Client: The target is the bacterial sulfur carrier protein ThiS: MTLTINGEKKSFEKTSLNIRNLLELLDLPLDHIAVELNRSIIPKSQFAETPLADEDVIEIVRFVGGGKSSPSGQLII

My starting antibody Fv, with heavy (HC) and light (LC) chains each numbered sequentially, is: VH: QVQLQQSGAELAKPGASVNLSCKASGYTFTDNSVHWVKQRPGQGLEWIGYIYPEFGFASYNQQFKDKATLTADKSSSTAYMQLSRLTYEDSSVYYCARLDNYDGGGGYAMDVWGTGTTVTVSS VL: DVLMTQIPLSLPVSLGDQASISCRSSQNLVNGRGQVGLEWYLQKPGQSPKLLIYKISNRFSGVPDRFSGSGSGTDFTLKISRVEAEDLGVYYCFQGLRWPYTFGSGTKLEIK

The two are predicted to dock like this:
Amino acid sequence: MTLTINGEKKSFEKTSLNIRNLLELLDLPLDHIAVELNRSIIPKSQFAETPLADEDVIEIVRFVGGGKSSPSGQLII
Amino acid sequence: QVQLQQSGAELAKPGASVNLSCKASGYTFTDNSVHWVKQRPGQGLEWIGYIYPEFGFASYNQQFKDKATLTADKSSSTAYMQLSRLTYEDSSVYYCARLDNYDGGGGYAMDVWGTGTTVTVSS
Amino acid sequence: DVLMTQIPLSLPVSLGDQASISCRSSQNLVNGRGQVGLEWYLQKPGQSPKLLIYKISNRFSGVPDRFSGSGSGTDFTLKISRVEAEDLGVYYCFQGLRWPYTFGSGTKLEIK
Repeated sequence: MTLTINGEKKSFEKTSLNIRNLLELLDLPLDHIAVELNRSIIPKSQFAETPLADEDVIEIVRFVGGGKSSPSGQLII
Repeated sequence: QVQLQQSGAELAKPGASVNLSCKASGYTFTDNSVHWVKQRPGQGLEWIGYIYPEFGFASYNQQFKDKATLTADKSSSTAYMQLSRLTYEDSSVYYCARLDNYDGGGGYAMDVWGTGTTVTVSS
Repeated sequence: DVLMTQIPLSLPVSLGDQASISCRSSQNLVNGRGQVGLEWYLQKPGQSPKLLIYKISNRFSGVPDRFSGSGSGTDFTLKISRVEAEDLGVYYCFQGLRWPYTFGSGTKLEIK
């Protein structure tokens, strides 16, 4: 499975992933993380039930409290 | 009526920074991402990136990652783009646009555009 | 990056003519979920761009039925069955499926 994560292509050997599995593989905490999948924002409550497919475009962003974007909004992955 | 009202023309020197604003009205600002687009004199549209105000996150085309900084203020329903370290190549019209899931089934498109802000970088 | 190539760059027409604008992408614009990321925008002289077509062939609200989009995979076409004066301007295809999102080079529809 090949995904585009934060603008970079990454390949995974697993044949079945959801958003929660992906975050765990990337060693990312769930606190203050937002996920956009193919231009759709996915709520945290749906991470475990949202399957990933080949060629999915994913943005994983840590946001700062208060809902404002910061200049460093991109995560280091 | 959904509108995006952009700030007025900017005249700046090389090396300076400018802050462009995009005020939303007629919809719930936090429901939709705001996209930014550059148009150099003549033709051509370039996608810069977007901000999603609900969670306060932004993401960028790599070409603009060190040029543009996107922020939003939920209390004023305003998206901002700061352009830094200006060069003559940054002279352009800059648009903001709302992305909407128009048909509810993944029909995303930039359905409402701002009027554009002209930035002129001149010594 | 997905290169979006438009042909022609300039399309001179007479009012009432049919016009056809081609857009070709360097990558398939349908993903493994069947999602489609091809849109058409019109920028009239001195105005902001406006959405015409989304998902290849769906007309945006208020767009006349003389506009039609078609195509698949990497080859897309916008047709105007009878050009009116209000249709003049620059047409852009856009892909919003593959990162980063990209516009075509534009096609100027103008009177002969």

Consultant: Every structure and every effect on binding here is a computed prediction, not a measurement.

Client: HC Tyr102, in CDR-H3, has no steady contact with the target. What's the verdict on Tyr102Leu?

Consultant: Favourable: predicted binding improves, and this mutant becomes the parent. Leucine makes no steady contact either, so the contacts don't explain the gain.

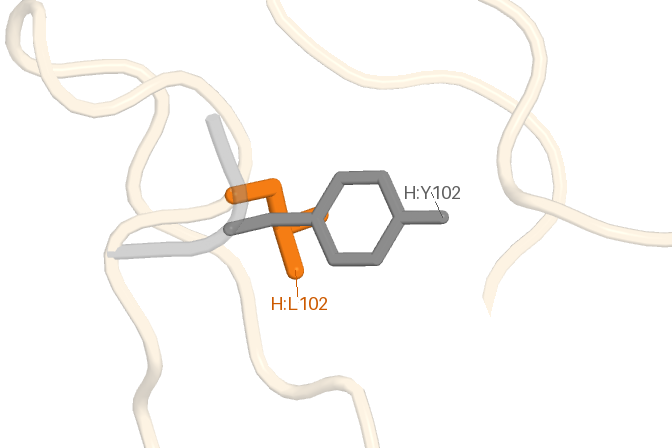
HC Tyr102Leu, with no target residue close enough to draw; in close-ups the old side chain is gray, the new one orange and target residues blue. These views use one predicted model apiece and draw its polar contacts as dashes; the discussion ignores those that don't recur across predictions.

Client: LC Trp99, in CDR-L3, rests against target Gly7, Val57 and Glu59. Does the binder attach better after Trp99Thr?

Consultant: No, it is predicted to attach less well, so Trp99 stays. The mutant has no reliable pose. Threonine is probably too small to cover the surface that the broad indole ring spans.

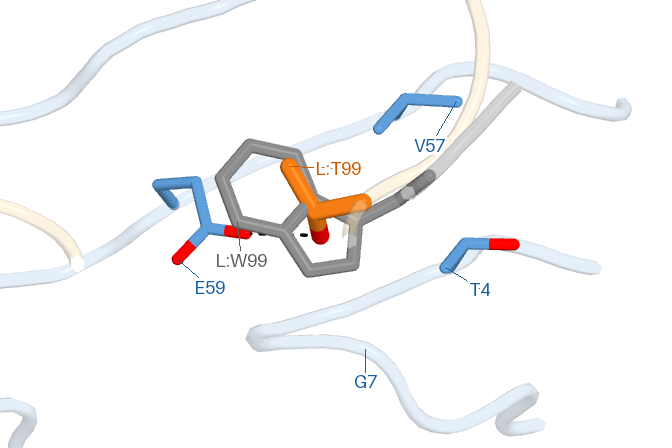
LC Trp99Thr with target Thr4, Gly7, Val57 and Glu59.

Client: LC Tyr101, in the same loop, packs against target Arg39. Tyr101Glu: good idea or bad idea?

Consultant: Bad idea; predicted binding drops sharply, and we keep the parent. No convincing arrangement emerges. Glutamate might seem a natural partner for arginine, but it likely sacrifices useful ring packing and brings negative charge near target Glu36.

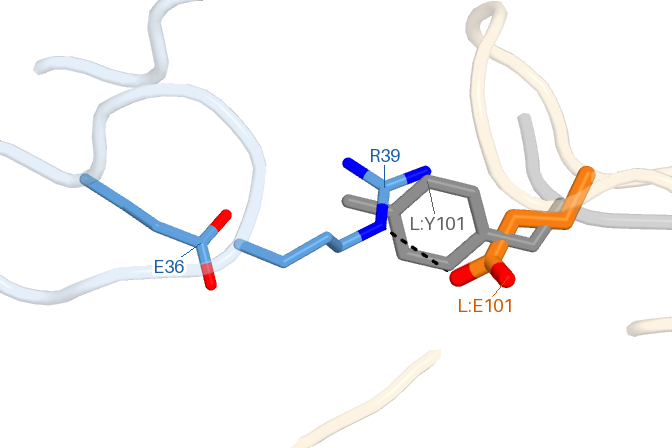
LC Tyr101Glu with target Glu36 and Arg39.

Client: HC Gly56, in CDR-H2, only grazes target Gly67, Lys68 and Ser70. What's the verdict on Gly56Asp?

Consultant: Neutral. Computed binding is about unchanged, so it isn't carried forward. Aspartate lies against target Lys68, and its backbone hydrogen-bonds to target Ser69. That stretch looks flexible, which may be why contacts there add little.

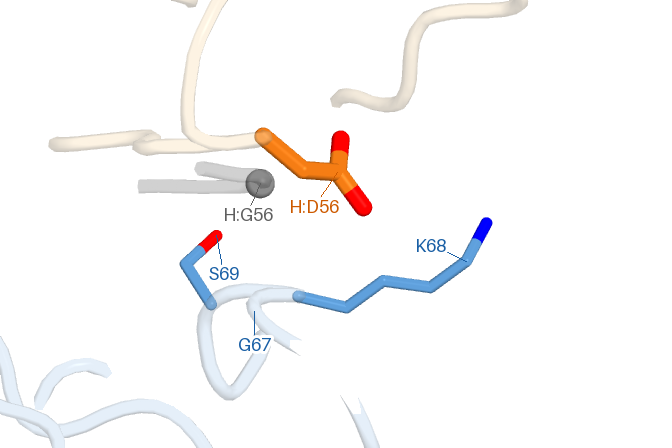
HC Gly56Asp with target Gly67, Lys68 and Ser69.

Client: Next door, HC Phe57 sits on target Ala34, Val35, Glu36, Ile41, Glu59 and Val61. Does Phe57Met attach better?

Consultant: Yes, far better in the prediction, and it is the new parent. Methionine keeps those contacts except Ile41. Its flexible, nonpolar chain may fit the target's strands more comfortably than a rigid ring.

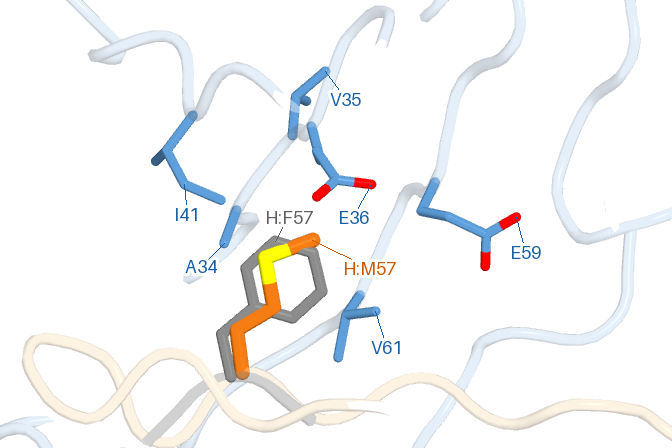
HC Phe57Met with target Ala34, Val35, Glu36, Ile41, Glu59 and Val61.

Client: HC Ser59, also in CDR-H2, touches and hydrogen-bonds to target Glu59. Is Ser59Met a good idea?

Consultant: No; expected affinity falls steeply, so serine stays. Methionine still touches target Glu59 and reaches Leu75, but the hydrogen bond is gone. A small hydroxyl side chain seems to suit that carboxylate better than a long, greasy one.

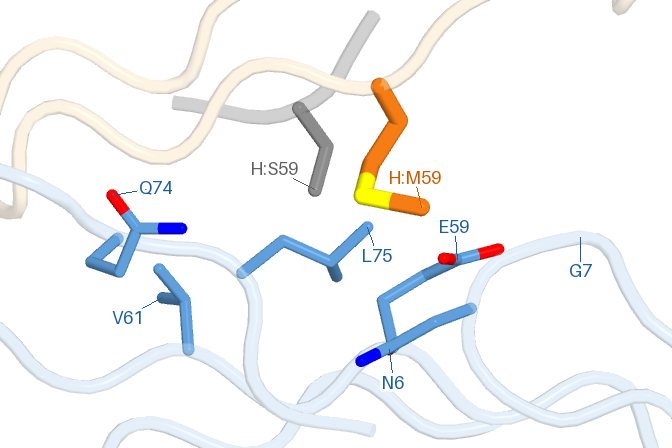
HC Ser59Met with target Asn6, Gly7, Glu59, Val61, Gln74 and Leu75.

Client: HC Tyr108, in CDR-H3, packs against target Arg39 and Ser40, hydrogen-bonding to Arg39 through its backbone and also to Ser40. Your verdict on Tyr108Ile?

Consultant: Neutral, with predicted binding about level, so the parent stands. Isoleucine keeps the packing and backbone bond with target Arg39 but lets go of Ser40. That suggests the Ser40 contacts are dispensable.

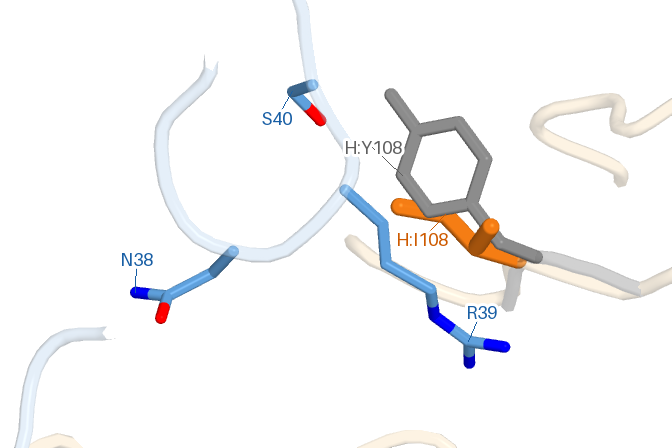
HC Tyr108Ile with target Asn38, Arg39 and Ser40.

Client: In CDR-H2, HC Tyr52 touches target Ile41, and HC Phe55 touches target Ala34, Ile41 and Phe63. LC Arg98, in CDR-L3, forms a salt bridge with target Glu55. Does HC Tyr52Glu/HC Phe55Tyr/LC Arg98Asn attach better?

Consultant: No, it is modelled as attaching far less well, without a trustworthy pose, and we keep none of the three. They add polarity against a hydrophobic patch and remove the salt bridge's positive partner. Either could hurt, but no mutation can be singled out.

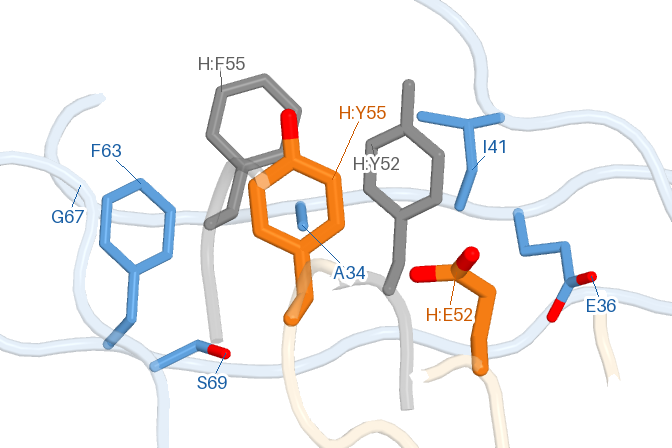
HC Tyr52Glu/Phe55Tyr with target Ala34, Glu36, Ile41, Phe63, Gly67 and Ser69.

Client: LC Asn31, in CDR-L1, just brushes target Asn38 and Glu55. Asn31Phe: good or bad for binding?

Consultant: Bad; computed binding drops a long way, and the parent is unchanged. The mutant can't be placed with confidence. A bulky nonpolar ring may crowd this polar spot, so light contact needn't mean spare room.

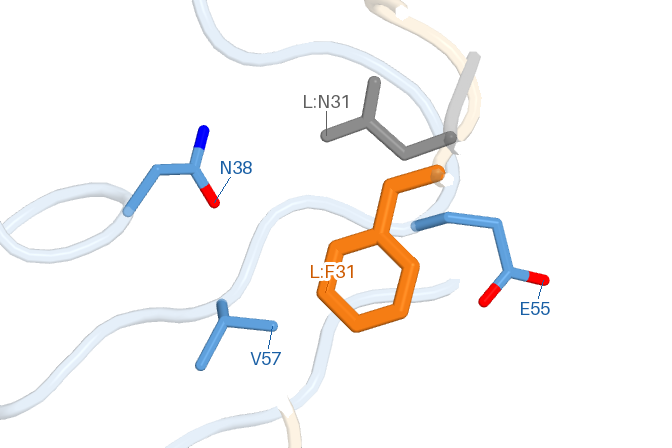
LC Asn31Phe with target Asn38, Glu55 and Val57.

Client: HC Leu99, in CDR-H3, leans on target Arg39. What's the verdict on Leu99Phe?

Consultant: Unfavourable, with much weaker predicted binding and no dependable pose, so leucine stays. Several binder residues surround that arginine, and there is probably too little space for a ring here.

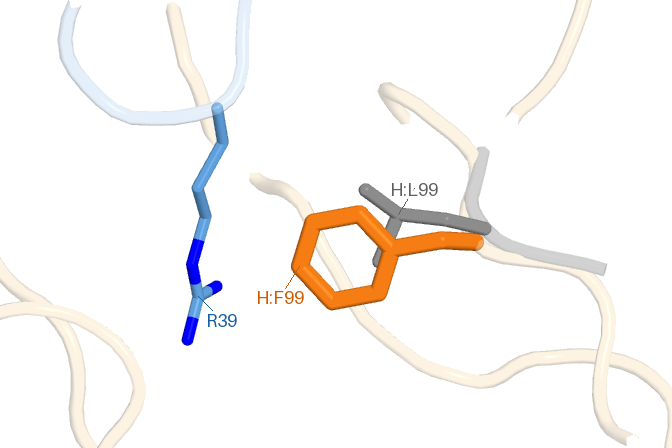
HC Leu99Phe with target Arg39.

Client: Back to HC Ser59 and its hydrogen bond to target Glu59. Does the binder attach better after Ser59Tyr?

Consultant: No, far less well by the prediction, and serine stays again. The binding mode becomes uncertain. Tyrosine has a hydroxyl but holds it much farther out. Together with the methionine result, this suggests the position needs a small side chain.

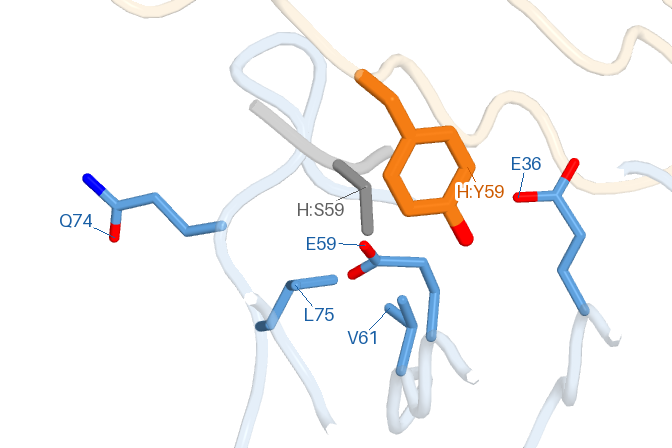
HC Ser59Tyr with target Glu36, Glu59, Val61, Gln74 and Leu75.

Client: LC Gly96, in CDR-L3, hydrogen-bonds to target Arg39 through its backbone. Good idea or bad, Gly96Thr?

Consultant: Bad idea; predicted affinity plunges, so we keep glycine. Threonine hydrogen-bonds to Arg39, but the pose shifts. HC Leu99 loses that arginine, and HC Tyr108 loses its packing on target Ser40. Tyr108 also trades its backbone bond for one to Arg39's backbone, while the LC Val36 backbone gains a bond to Arg39. Even a modest side chain apparently upsets the fit.

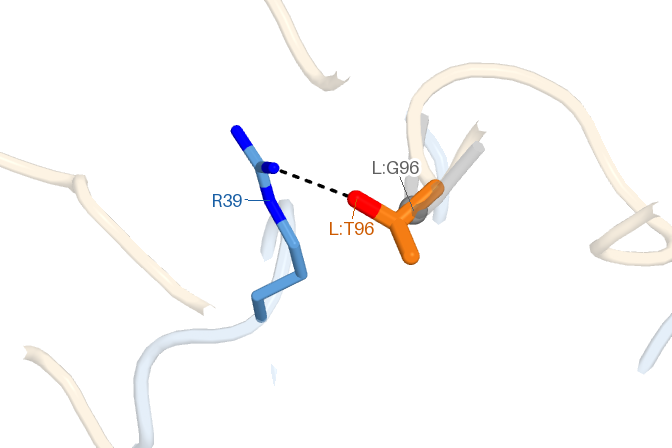
LC Gly96Thr with target Arg39.

Client: Returning to HC Tyr108, which packs against and hydrogen-bonds to target Arg39 and Ser40, what's the verdict on Tyr108Trp?

Consultant: Unfavourable: modelled binding is weaker, and tyrosine remains. Tryptophan keeps the packing and the backbone bond but loses the hydrogen bond to Ser40. Isoleucine loses that too without a penalty, so extra bulk is the likelier cause.

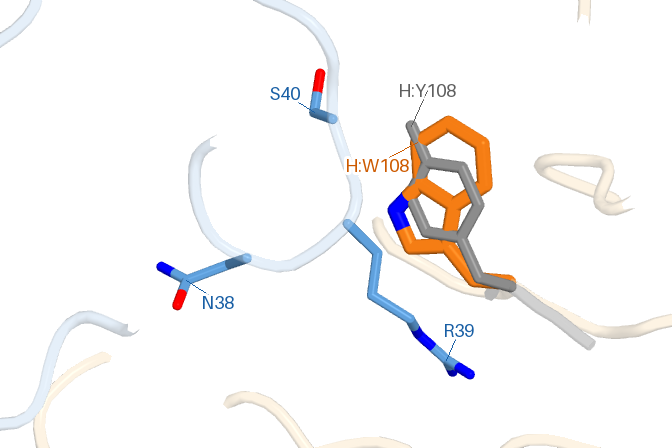
HC Tyr108Trp with target Asn38, Arg39 and Ser40.

Client: And LC Tyr101, lying against target Arg39: does Tyr101Val attach better?

Consultant: No, it is expected to attach less well, so the parent stands. Valine makes no steady target contact, and LC Gly96 loses its backbone bond to Arg39. Since glutamate also fares poorly, the ring probably helps hold the arginine in place.

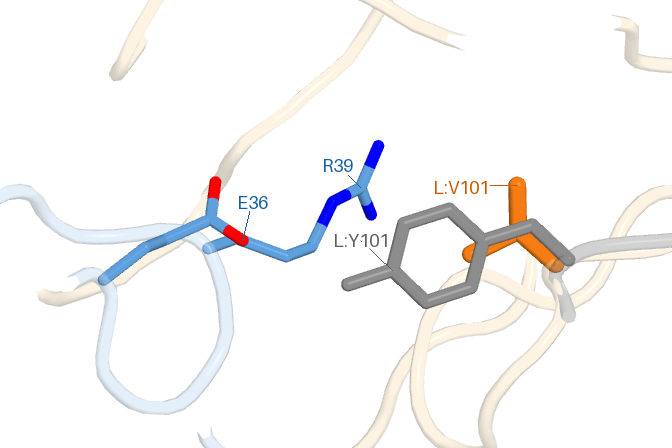
LC Tyr101Val with target Glu36 and Arg39.

Client: HC Asp100 and Gly105, in CDR-H3, and LC Val36, in CDR-L1, have no steady target contacts. HC Asp100Asn/HC Gly105Asn/LC Val36Thr: good idea or bad idea?

Consultant: Good idea; predicted affinity rises, and this becomes the parent. None of the new residues steadily touches the target, but LC Gly32 gains a backbone-to-backbone hydrogen bond with target Asp54. The loops may settle differently, though no single mutation can take the credit.

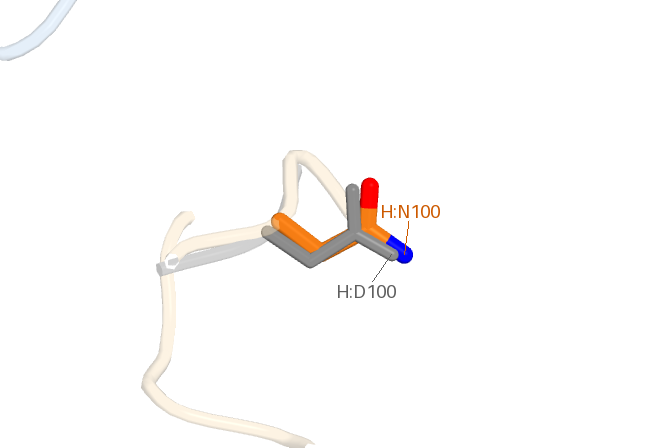
HC Asp100Asn, with no target residue close enough to draw.

Client: Which design is best overall?

Consultant: That last one, carrying HC Phe57Met/Asp100Asn/Tyr102Leu/Gly105Asn and LC Val36Thr. It is predicted to bind far better than the starting Fv, with moderate confidence in the interface. Its sequence is: VH: QVQLQQSGAELAKPGASVNLSCKASGYTFTDNSVHWVKQRPGQGLEWIGYIYPEFGMASYNQQFKDKATLTADKSSSTAYMQLSRLTYEDSSVYYCARLNNLDGNGGYAMDVWGTGTTVTVSS VL: DVLMTQIPLSLPVSLGDQASISCRSSQNLVNGRGQTGLEWYLQKPGQSPKLLIYKISNRFSGVPDRFSGSGSGTDFTLKISRVEAEDLGVYYCFQGLRWPYTFGSGTKLEIK

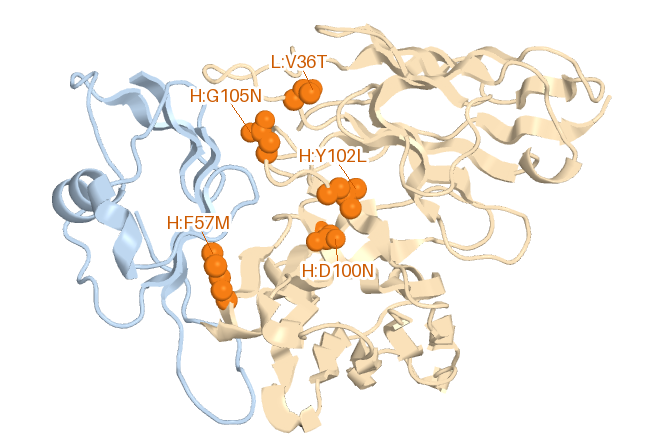
The whole final complex, with the target pale blue, the binder pale orange and side chains that differ from the start as orange spheres.

Client: So what does ThiS want from a binder?

Consultant: The predictions favour a snug enclosure for target Arg39: leucine at HC 99, glycine at LC 96, tyrosine at LC 101, and tyrosine or isoleucine at HC 108, with LC Glu39 supplying a salt bridge. On the target's strands, they favour flexible methionine at HC 57, a broad tryptophan at LC 99 and a small serine at HC 59 to bond with target Glu59.

The modelled interface also keeps HC Tyr52 and Phe55 on the hydrophobic patch around target Ile41, and pairs LC Arg98 and Arg33 with target Glu55 and Asp56, though none of these is tested alone. Loop positions without direct contact are worth varying too. The predictions argue against extra bulk around target Arg39, large side chains at HC 59 or LC 31, and giving up the rings at LC 99 and LC 101.